Edits to an antibody Fv designed against a DUF2187 domain-containing protein

The target is a DUF2187 domain-containing protein, or one domain of it: MSEENREEKKKKFGFYHRKGEKIKVVFKDGKAVTGTLLWVPPYEVIIETEDGKELTIFKHAIKYVYVLD

The starting Fv, numbered sequentially along each chain, is: VH: QVQLVQSGAEVKKPGASVKVSCKASGYTFDPFDLSWVRQAPGQGIEWMGWIDTDADDTNYAQKVQGRVTMTTDRSTSTAYMDLRSLRSDDTAVYYCAREAIVVYVGNKVYYYRDVWGQGTTVTVSS VL: DVVMTQSPLSLPVTLGQPASISCRSSQSLQNSFGINYLNWFQQRPGQSPRRLIYKASNRDSGVPDRFSGSGSGTDFTLKISRVEAEDVGFYYCMQSLSDSYTFGGGTKVEIK

Backbone model:
Amino acid sequence: MSEENREEKKKKFGFYHRKGEKIKVVFKDGKAVTGTLLWVPPYEVIIETEDGKELTIFKHAIKYVYVLD
Amino acid sequence: QVQLVQSGAEVKKPGASVKVSCKASGYTFDPFDLSWVRQAPGQGIEWMGWIDTDADDTNYAQKVQGRVTMTTDRSTSTAYMDLRSLRSDDTAVYYCAREAIVVYVGNKVYYYRDVWGQGTTVTVSS
Amino acid sequence: DVVMTQSPLSLPVTLGQPASISCRSSQSLQNSFGINYLNWFQQRPGQSPRRLIYKASNRDSGVPDRFSGSGSGTDFTLKISRVEAEDVGFYYCMQSLSDSYTFGGGTKVEIK
Repeated sequence: MSEENREEKKKKFGFYHRKGEKIKVVFKDGKAVTGTLLWVPPYEVIIETEDGKELTIFKHAIKYVYVLD
Repeated sequence: QVQLVQSGAEVKKPGASVKVSCKASGYTFDPFDLSWVRQAPGQGIEWMGWIDTDADDTNYAQKVQGRVTMTTDRSTSTAYMDLRSLRSDDTAVYYCAREAIVVYVGNKVYYYRDVWGQGTTVTVSS
Repeated sequence: DVVMTQSPLSLPVTLGQPASISCRSSQSLQNSFGINYLNWFQQRPGQSPRRLIYKASNRDSGVPDRFSGSGSGTDFTLKISRVEAEDVGFYYCMQSLSDSYTFGGGTKVEIK
């Protein structure tokens, strides 16, 4: 049995403190990408994929972000 | 309530195939990766692979690569593990497991624990 | 594949006494940001496994604080400060740094 906890925060994209963690980004069109969070500039999310490629993602394209714990 | 319910026990002969189902209920299926593991009698846990339910990407353990296929059916919130060319050393309890994640949606944060199916006993004997 | 080695294989413990389980990996589980992708799982007799610890030292929700994880790189430890009857069962370390997860061989904790 799992427990779900809900926290509400005022800041958009509160995952910025998760630098270095494995994340999955789900886009508004339903597509997704997984990588290591490198950093979160004002309008983008920068990740590194498993094959070492750096991906720049516009924040407004993002539906939600998962952190893979 | 959140749960994964697996199909019932199977008895197979060497060379046959088995397809184990894992039905999710009480949560939204799409955002979670699922792993399959197995545990031979009196032995430890062996990871078999995972499936990314959003992208339908899979990754299989080397030992079962080429003999296993993992799939999902989103309309029924069900995952499947199909193991082919069975051998006696495939006798085990097979588990599906939802991986733990933290989900960020706008200003909201959601925390999800790992969830395990009850296990499916597969016996391979001549 | 990353090889995970646990010790001891069997750990008989008196109720209320500490227990310590070691896990060693064949390669570092630390990423370039210093995060160690080492997990600990508990499997009570007759039950499915559940995660206790992730990223070497973080307890999952609902896990008693008598459980603690430590270590980095290739050497990790799970400690139970005061073993209770409900702690009987098997404990497994698991690496999730690579996409191909691997488990340790397990440690049986039992009351003597």

All structures and outcomes here come from computed predictions, and none is measured in an assay.

The first trial, VH Y104F/V109L, is predicted to be strongly detrimental to binding. In CDR-H3, VH Tyr104 lies against target Gly14, Phe15, His17, Arg18 and Val67 and hydrogen-bonds to Arg18, while VH Val109 touches target Lys9. Phenylalanine lacks the hydroxyl and leucine adds bulk, but the variant cannot be placed reliably, so neither can be singled out. The starting Fv remains the working design.

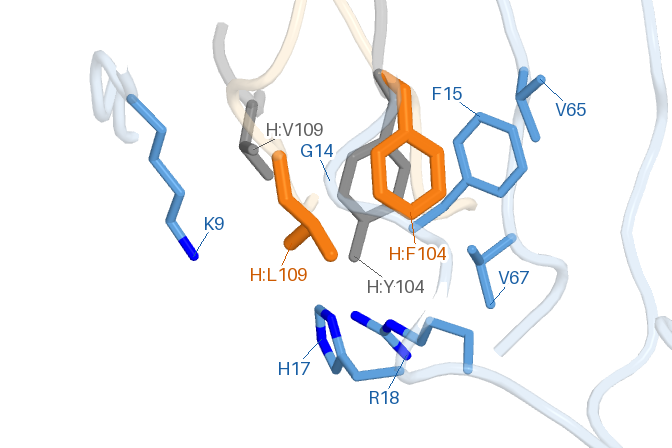
VH Y104F/V109L laid onto the earlier pose near target Lys9, Phe15 and Arg18, with old side chains gray, new ones orange and target residues blue. In every panel, a dashed line is a polar contact in that particular model; the text follows the consensus of the predictions, so the two can differ.

Judged against the working design, VH Y27V/Y104S/Y111L has a far looser predicted hold. VH Tyr27 in CDR-H1 only grazes target Glu4, whereas VH Tyr111 rests on target Glu7. No dependable pose emerges. Serine is probably too small to cover the surface beneath VH Tyr104, though three rings are lost at once.

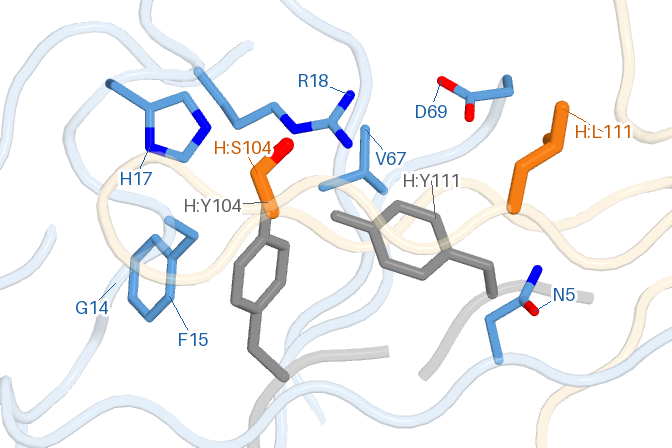
VH Y104S/Y111L laid onto the earlier pose, with target Asn5, Phe15, Arg18 and Val67.

With VH Y110F and VL Y54H, binding is expected to stay about level. VH Phe110 meets target Asn5 where the tyrosine met Arg6, and the framework residue VL His54 keeps the contact with target Asp69. Both edits retain a flat ring, which may explain the tolerance. Neither is carried forward.

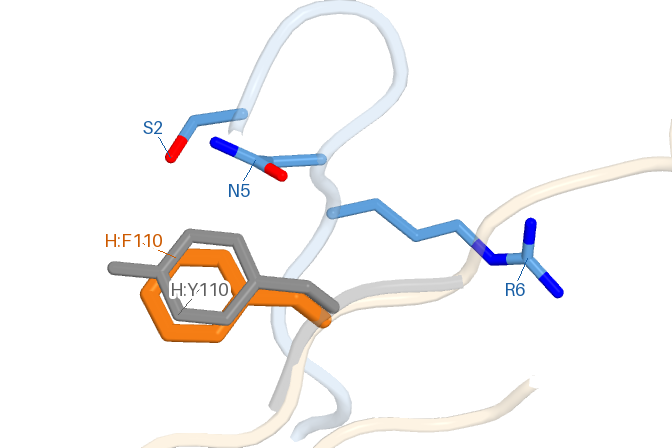
VH Y110F with target Ser2, Asn5 and Arg6.

Carrying VH Y104P/V109I/Y112R, the Fv is predicted to bind far worse, and its placement is uncertain. The backbone of VH Tyr104 hydrogen-bonds to that of target Val65. Proline has neither an amide hydrogen nor an aromatic ring, so it may disrupt both pairing and packing. The other edits alter residues touching target Lys9 and Glu4, and their share is unknown.

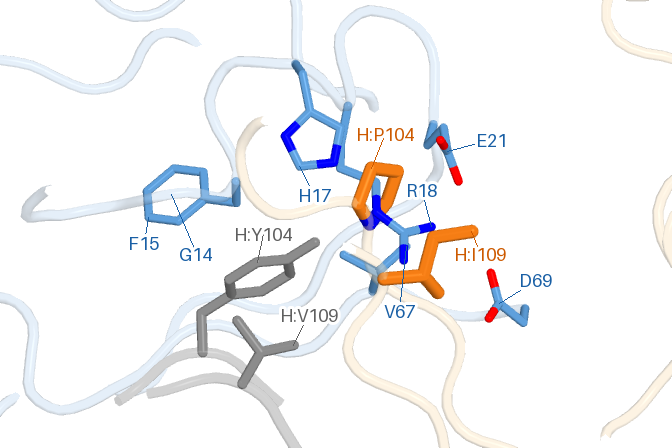
VH Y104P/V109I laid onto the earlier pose, with target Gly14, Phe15, Arg18 and Val67.

The pairing of VH Y111L with VL I35S is predicted to weaken binding. VH Tyr111 contacts target Glu7, and VL Ile35 in CDR-L1 covers target Gly20 and Glu21. Both replacements are smaller and could reduce packing, but no reliable pose is available to show this.

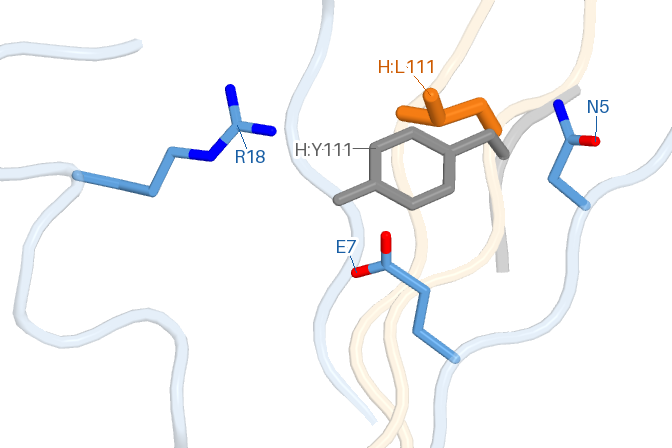
VH Y111L laid onto the earlier pose, with target Asn5, Glu7 and Arg18.

For VH V102F/Y110T with VL I35K, the model expects binding to fall steeply. VH Val102 pairs through its backbone with target Val67, and a bulky ring might crowd that pairing. Threonine removes the ring on target Arg6, and lysine brings charge to the nonpolar VL contact with target Gly20 and Glu21. The uncertain pose leaves the cause open.

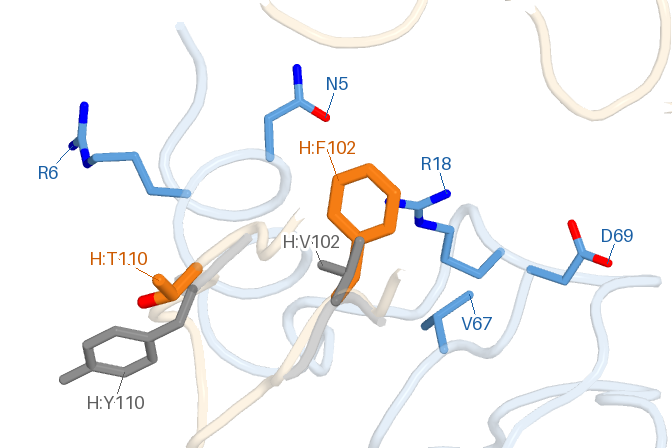
VH V102F/Y110T with target Asn5, Arg6, Arg18 and Val67.

As far as predicted binding goes, VH D30T/A100M is detrimental. VH position 30 makes no lasting contact with either side chain. VH Met100 reaches target Asp69, which alanine only brushes, but offers the acid no complementary charge. Meanwhile VH Asp54 loses its salt bridge to target Lys24, and VH Tyr112 leaves target Glu4. These losses may outweigh the added packing.

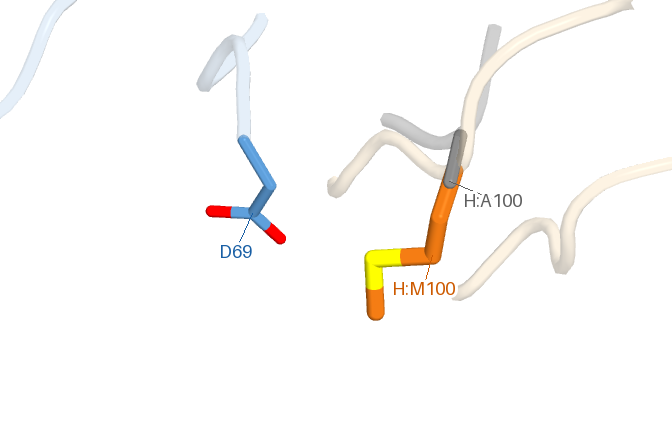
VH A100M with target Asp69.

Compared with the working design, VH P31I/N107S has a looser modelled grip. VH Pro31 sits on target Tyr66, and VH Asn107 on target Lys10. Replacing proline may relax CDR-H1, and serine shortens the reach of the CDR-H3 residue, although the variant gives no trustworthy pose in which to check either idea.

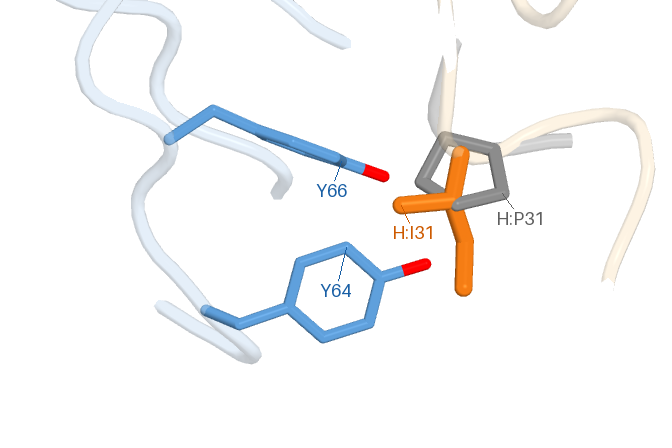
VH P31I laid onto the earlier pose, with target Tyr64 and Tyr66.

Once VH N107E and VL F33W are introduced, expected binding stays about the same. VH Glu107 exchanges the contact with target Lys10 for packing and a backbone hydrogen bond with Lys11. VL Trp33 keeps target Lys19, Gly20 and Leu38 but loses Thr36. The larger ring appears to fit without adding anything, and the working design is unchanged.

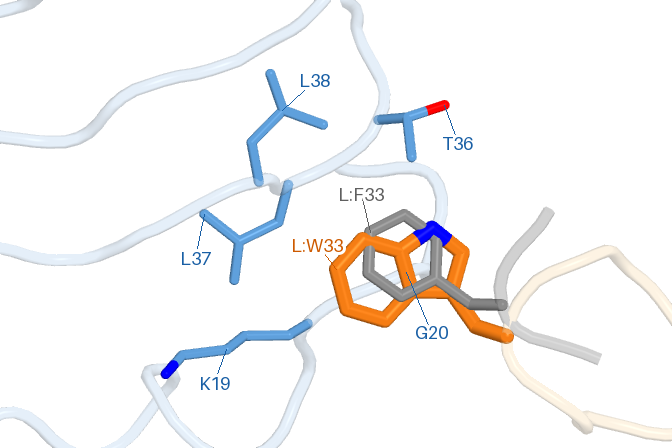
VL F33W with target Lys19, Gly20, Thr36 and Leu38.

With VH Y111R and VL N31D in place, the Fv is predicted to bind much worse and has no settled pose. Arginine replaces the ring lying on target Glu7. VL Asn31 hydrogen-bonds to the backbone of target Gly20, and if its amide is the donor, aspartate cannot substitute. Either edit could be responsible.

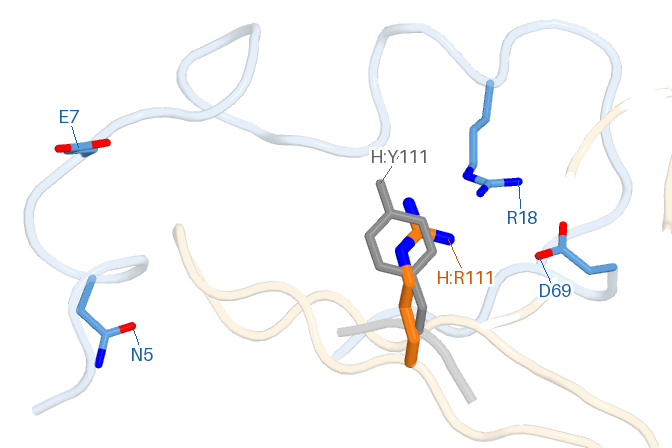
VH Y111R with target Asn5, Glu7, Arg18 and Asp69.

VH Y27A/D30G/Y104H is predicted to weaken binding greatly. The two CDR-H1 positions have little target contact, although shrinking them could change the loop's shape. Histidine is smaller and more polar than VH Tyr104 and may suit target Phe15 and Val67 poorly, but the pose is too uncertain to confirm it.

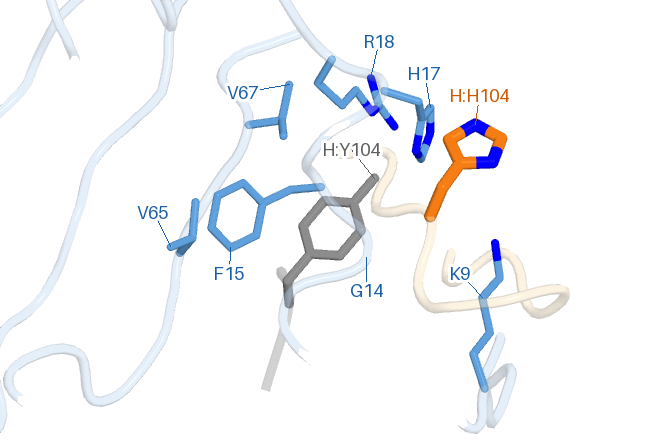
VH Y104H laid onto the earlier pose, with target Gly14, Phe15, Arg18 and Val67.

For VH P31V/Y104S/Y111S, computed binding drops sharply, and the Fv finds no reliable placement. Valine replaces the proline on target Tyr66, while serines replace the rings on target Phe15 and Glu7. The loss of so much packing surface is a plausible cause.

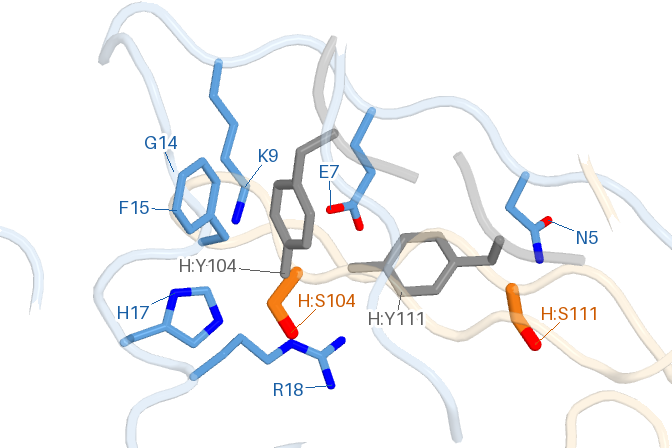
VH Y104S/Y111S laid onto the earlier pose, with target Glu7, Gly14, Phe15 and Arg18.

In the predictions, VH Y104W with VL L97Y is detrimental. Tryptophan keeps an aromatic surface for target Phe15 and Val67 but may be too broad. VL Leu97 in CDR-L3 hydrogen-bonds to target Lys22 through its backbone, which tyrosine could also do in principle. Without a secure pose, the contacts do not explain the decline.

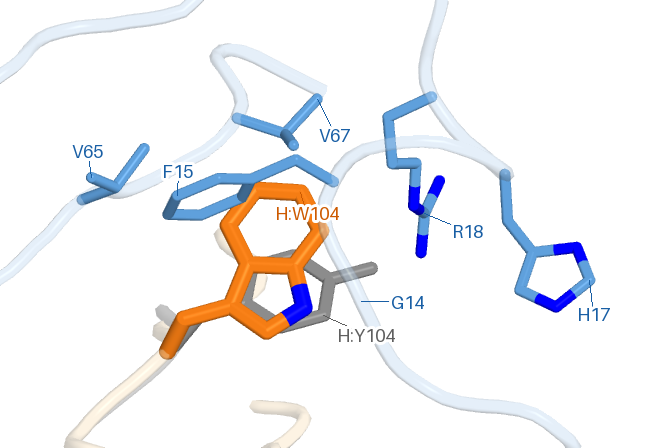
VH Y104W with target Phe15, His17, Arg18 and Val67.

Against the working design, VH D33A/D52L has a firmer predicted hold. VH Asp33 in CDR-H1 and VH Asp52 and Asp54 in CDR-H2 all begin with salt bridges to target Lys24. After the edits, VH Ala33 has no stable contact, and VH Leu52 lies against target Lys24 and Tyr66. VH Asp54 switches to target Lys63, and VH Pro31 gains target Tyr64. Three acids around one lysine may be costly to bury, whereas leucine suits the tyrosine ring and the lysine's hydrocarbon stem. This variant becomes the working design.

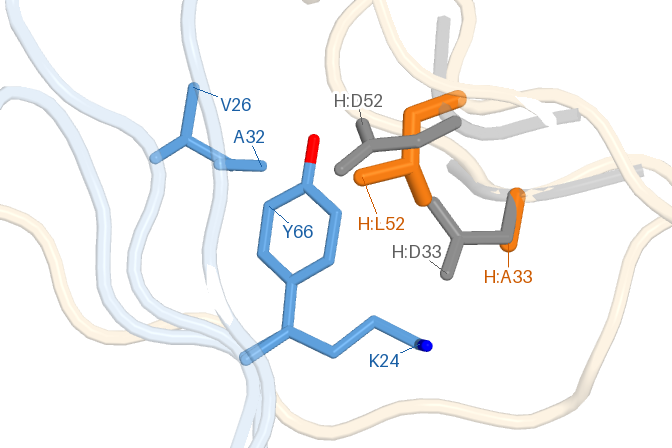
VH D33A/D52L with the old binder laid onto the new pose, showing target Lys24, Val26, Ala32 and Tyr66.

With VH A100R/I101G/Y104F added, binding is expected to increase. VH Arg100 forms a salt bridge with target Asp69, supplying the charge that methionine lacked. VH Gly101, like the isoleucine it replaces, only skims the target. VH Phe104 keeps target Gly14, Phe15 and Val67 and the backbone bond to Val65, but gives up His17 and Arg18. VH Ala33 also takes over from VH Pro31 on target Tyr66.

The salt bridge is a plausible source of the gain, though no edit is isolated. Since VH Y104F also appears in the much weaker variant of the first trial, that result may reflect VH V109L or the different background. All three edits are carried forward.

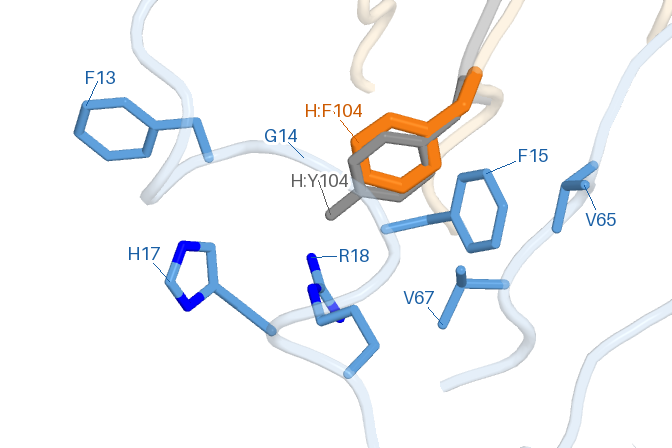
VH Y104F with target Gly14, Phe15, Arg18 and Val67.

Given VL Y37R/S98R, the Fv is predicted to bind about equally well. VL Arg37 still touches target Lys22, but its hydrogen bonding moves from that residue's backbone to those of target Leu68 and Asp69. VL Arg98 keeps its backbone bond to target Lys22 and adds a salt bridge with Glu50, while VL Leu97 loses its bond to Lys22. Gains and losses appear to cancel, and the edits are not kept.

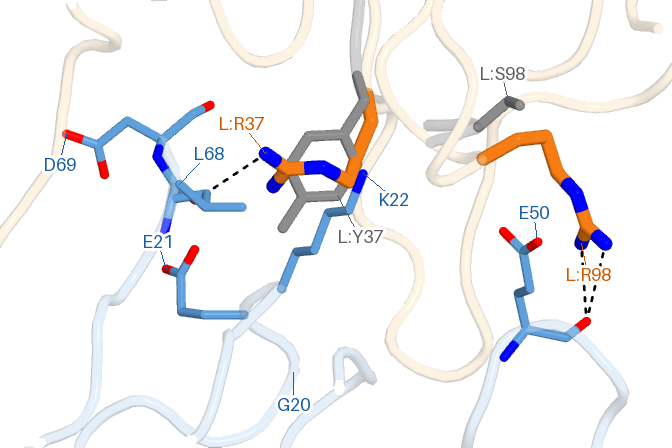
VL Y37R/S98R with target Lys22, Glu50, Leu68 and Asp69.

VH D56S with VL Y101F is predicted to strengthen binding. In CDR-H2, VH Ser56 rests on target Gly30, replacing the aspartate's backbone hydrogen bond. VL position 101 only grazes target Lys22 with either ring. Elsewhere VL Asp99 gains a salt bridge to target Lys24, as VH Leu52 leaves that lysine. Removing an acid near target Asp29 may ease repulsion, but the contacts do not settle the cause. Both edits join the working design.

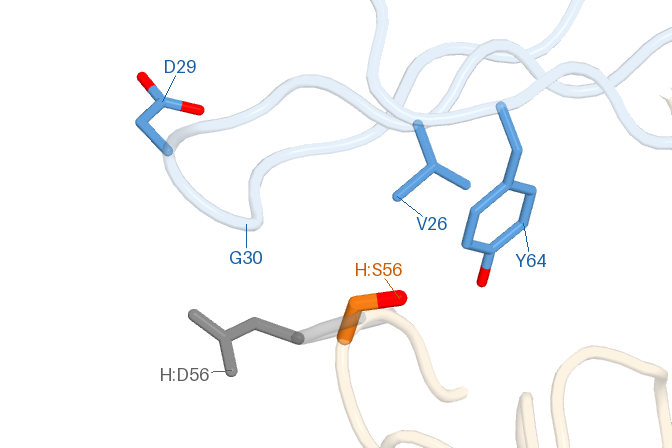
VH D56S with target Val26, Asp29, Gly30 and Tyr64.

For VH G101N/Y110F, the model expects binding to fall. VH Asn101 skims target Tyr66, Val67 and Asp69 just as glycine does. VH Phe110 gains target Arg6 and Glu8 where the tyrosine now has no lasting contact, and VH Lys108 forms a salt bridge with Glu8, but VH Asp57 loses its packing on target Lys24. VH Y110F appears earlier in a neutral variant, so the loss of glycine's flexibility is a possible, unproven cause. The edits are discarded.

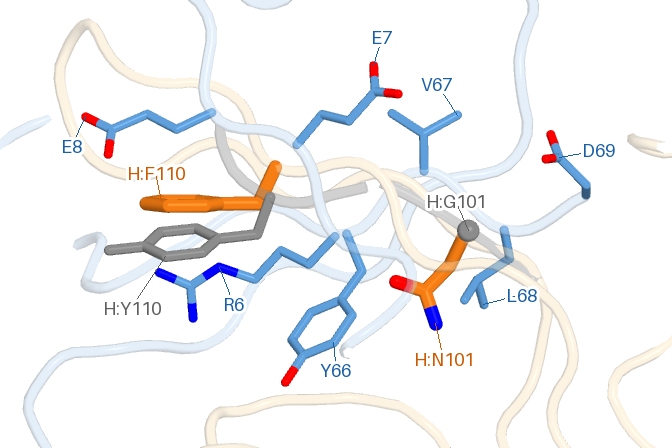
VH G101N/Y110F with target Arg6, Glu8, Tyr66 and Asp69.

The best design overall carries VH D33A/D52L/D56S/A100R/I101G/Y104F and VL Y101F. It has a confidently modelled interface and is predicted to bind far better than the starting Fv.

Its sequence is: VH: QVQLVQSGAEVKKPGASVKVSCKASGYTFDPFALSWVRQAPGQGIEWMGWILTDASDTNYAQKVQGRVTMTTDRSTSTAYMDLRSLRSDDTAVYYCARERGVVFVGNKVYYYRDVWGQGTTVTVSS VL: DVVMTQSPLSLPVTLGQPASISCRSSQSLQNSFGINYLNWFQQRPGQSPRRLIYKASNRDSGVPDRFSGSGSGTDFTLKISRVEAEDVGFYYCMQSLSDSFTFGGGTKVEIK

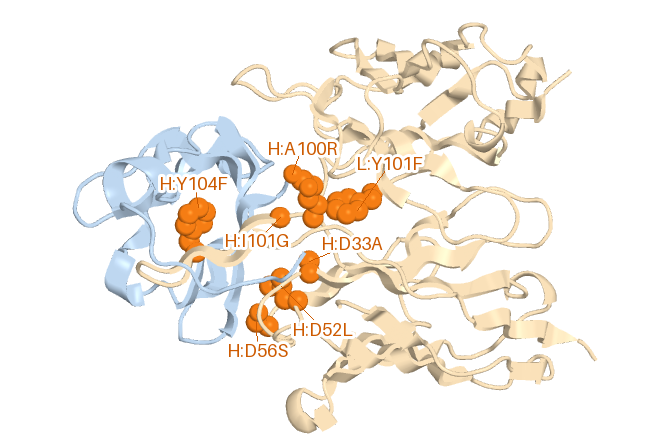
The whole final complex, with the target pale blue, the binder pale orange and side chains that differ from the start as orange spheres.

The predictions favor a binder that pairs CDR-H3 with the target strand from Tyr64 to Val67. VH Val102 and Phe104 supply backbone bonds, while small nonpolar side chains at VH 31, 33, 103 and 105 cover target Tyr64 and Tyr66. A six-membered aromatic ring at VH 104 suits target Gly14, Phe15 and Val67. Every variant with serine, proline, histidine or tryptophan there fares worse, although always alongside other edits.

Around this core, the predictions favor well-spaced complementary charges: VH Arg100 and VL Lys55 for target Asp69, VH Asp54 for target Lys63, and VH Asp57 and VL Asp99 for target Lys24. The VL loops contribute hydrogen bonds to target Lys22, a neutral amide at VL 31 for target Gly20, an aromatic ring at VL 33 for target Leu38, and isoleucine at VL 35 against target Glu21. They appear to disfavor crowding VH acids around target Lys24 and replacing VH Tyr111 or VL Ile35, though these inferences rest on combined edits. Extra contacts with target Glu50 or the charged N-terminal stretch bring no predicted gain in the variants that make them.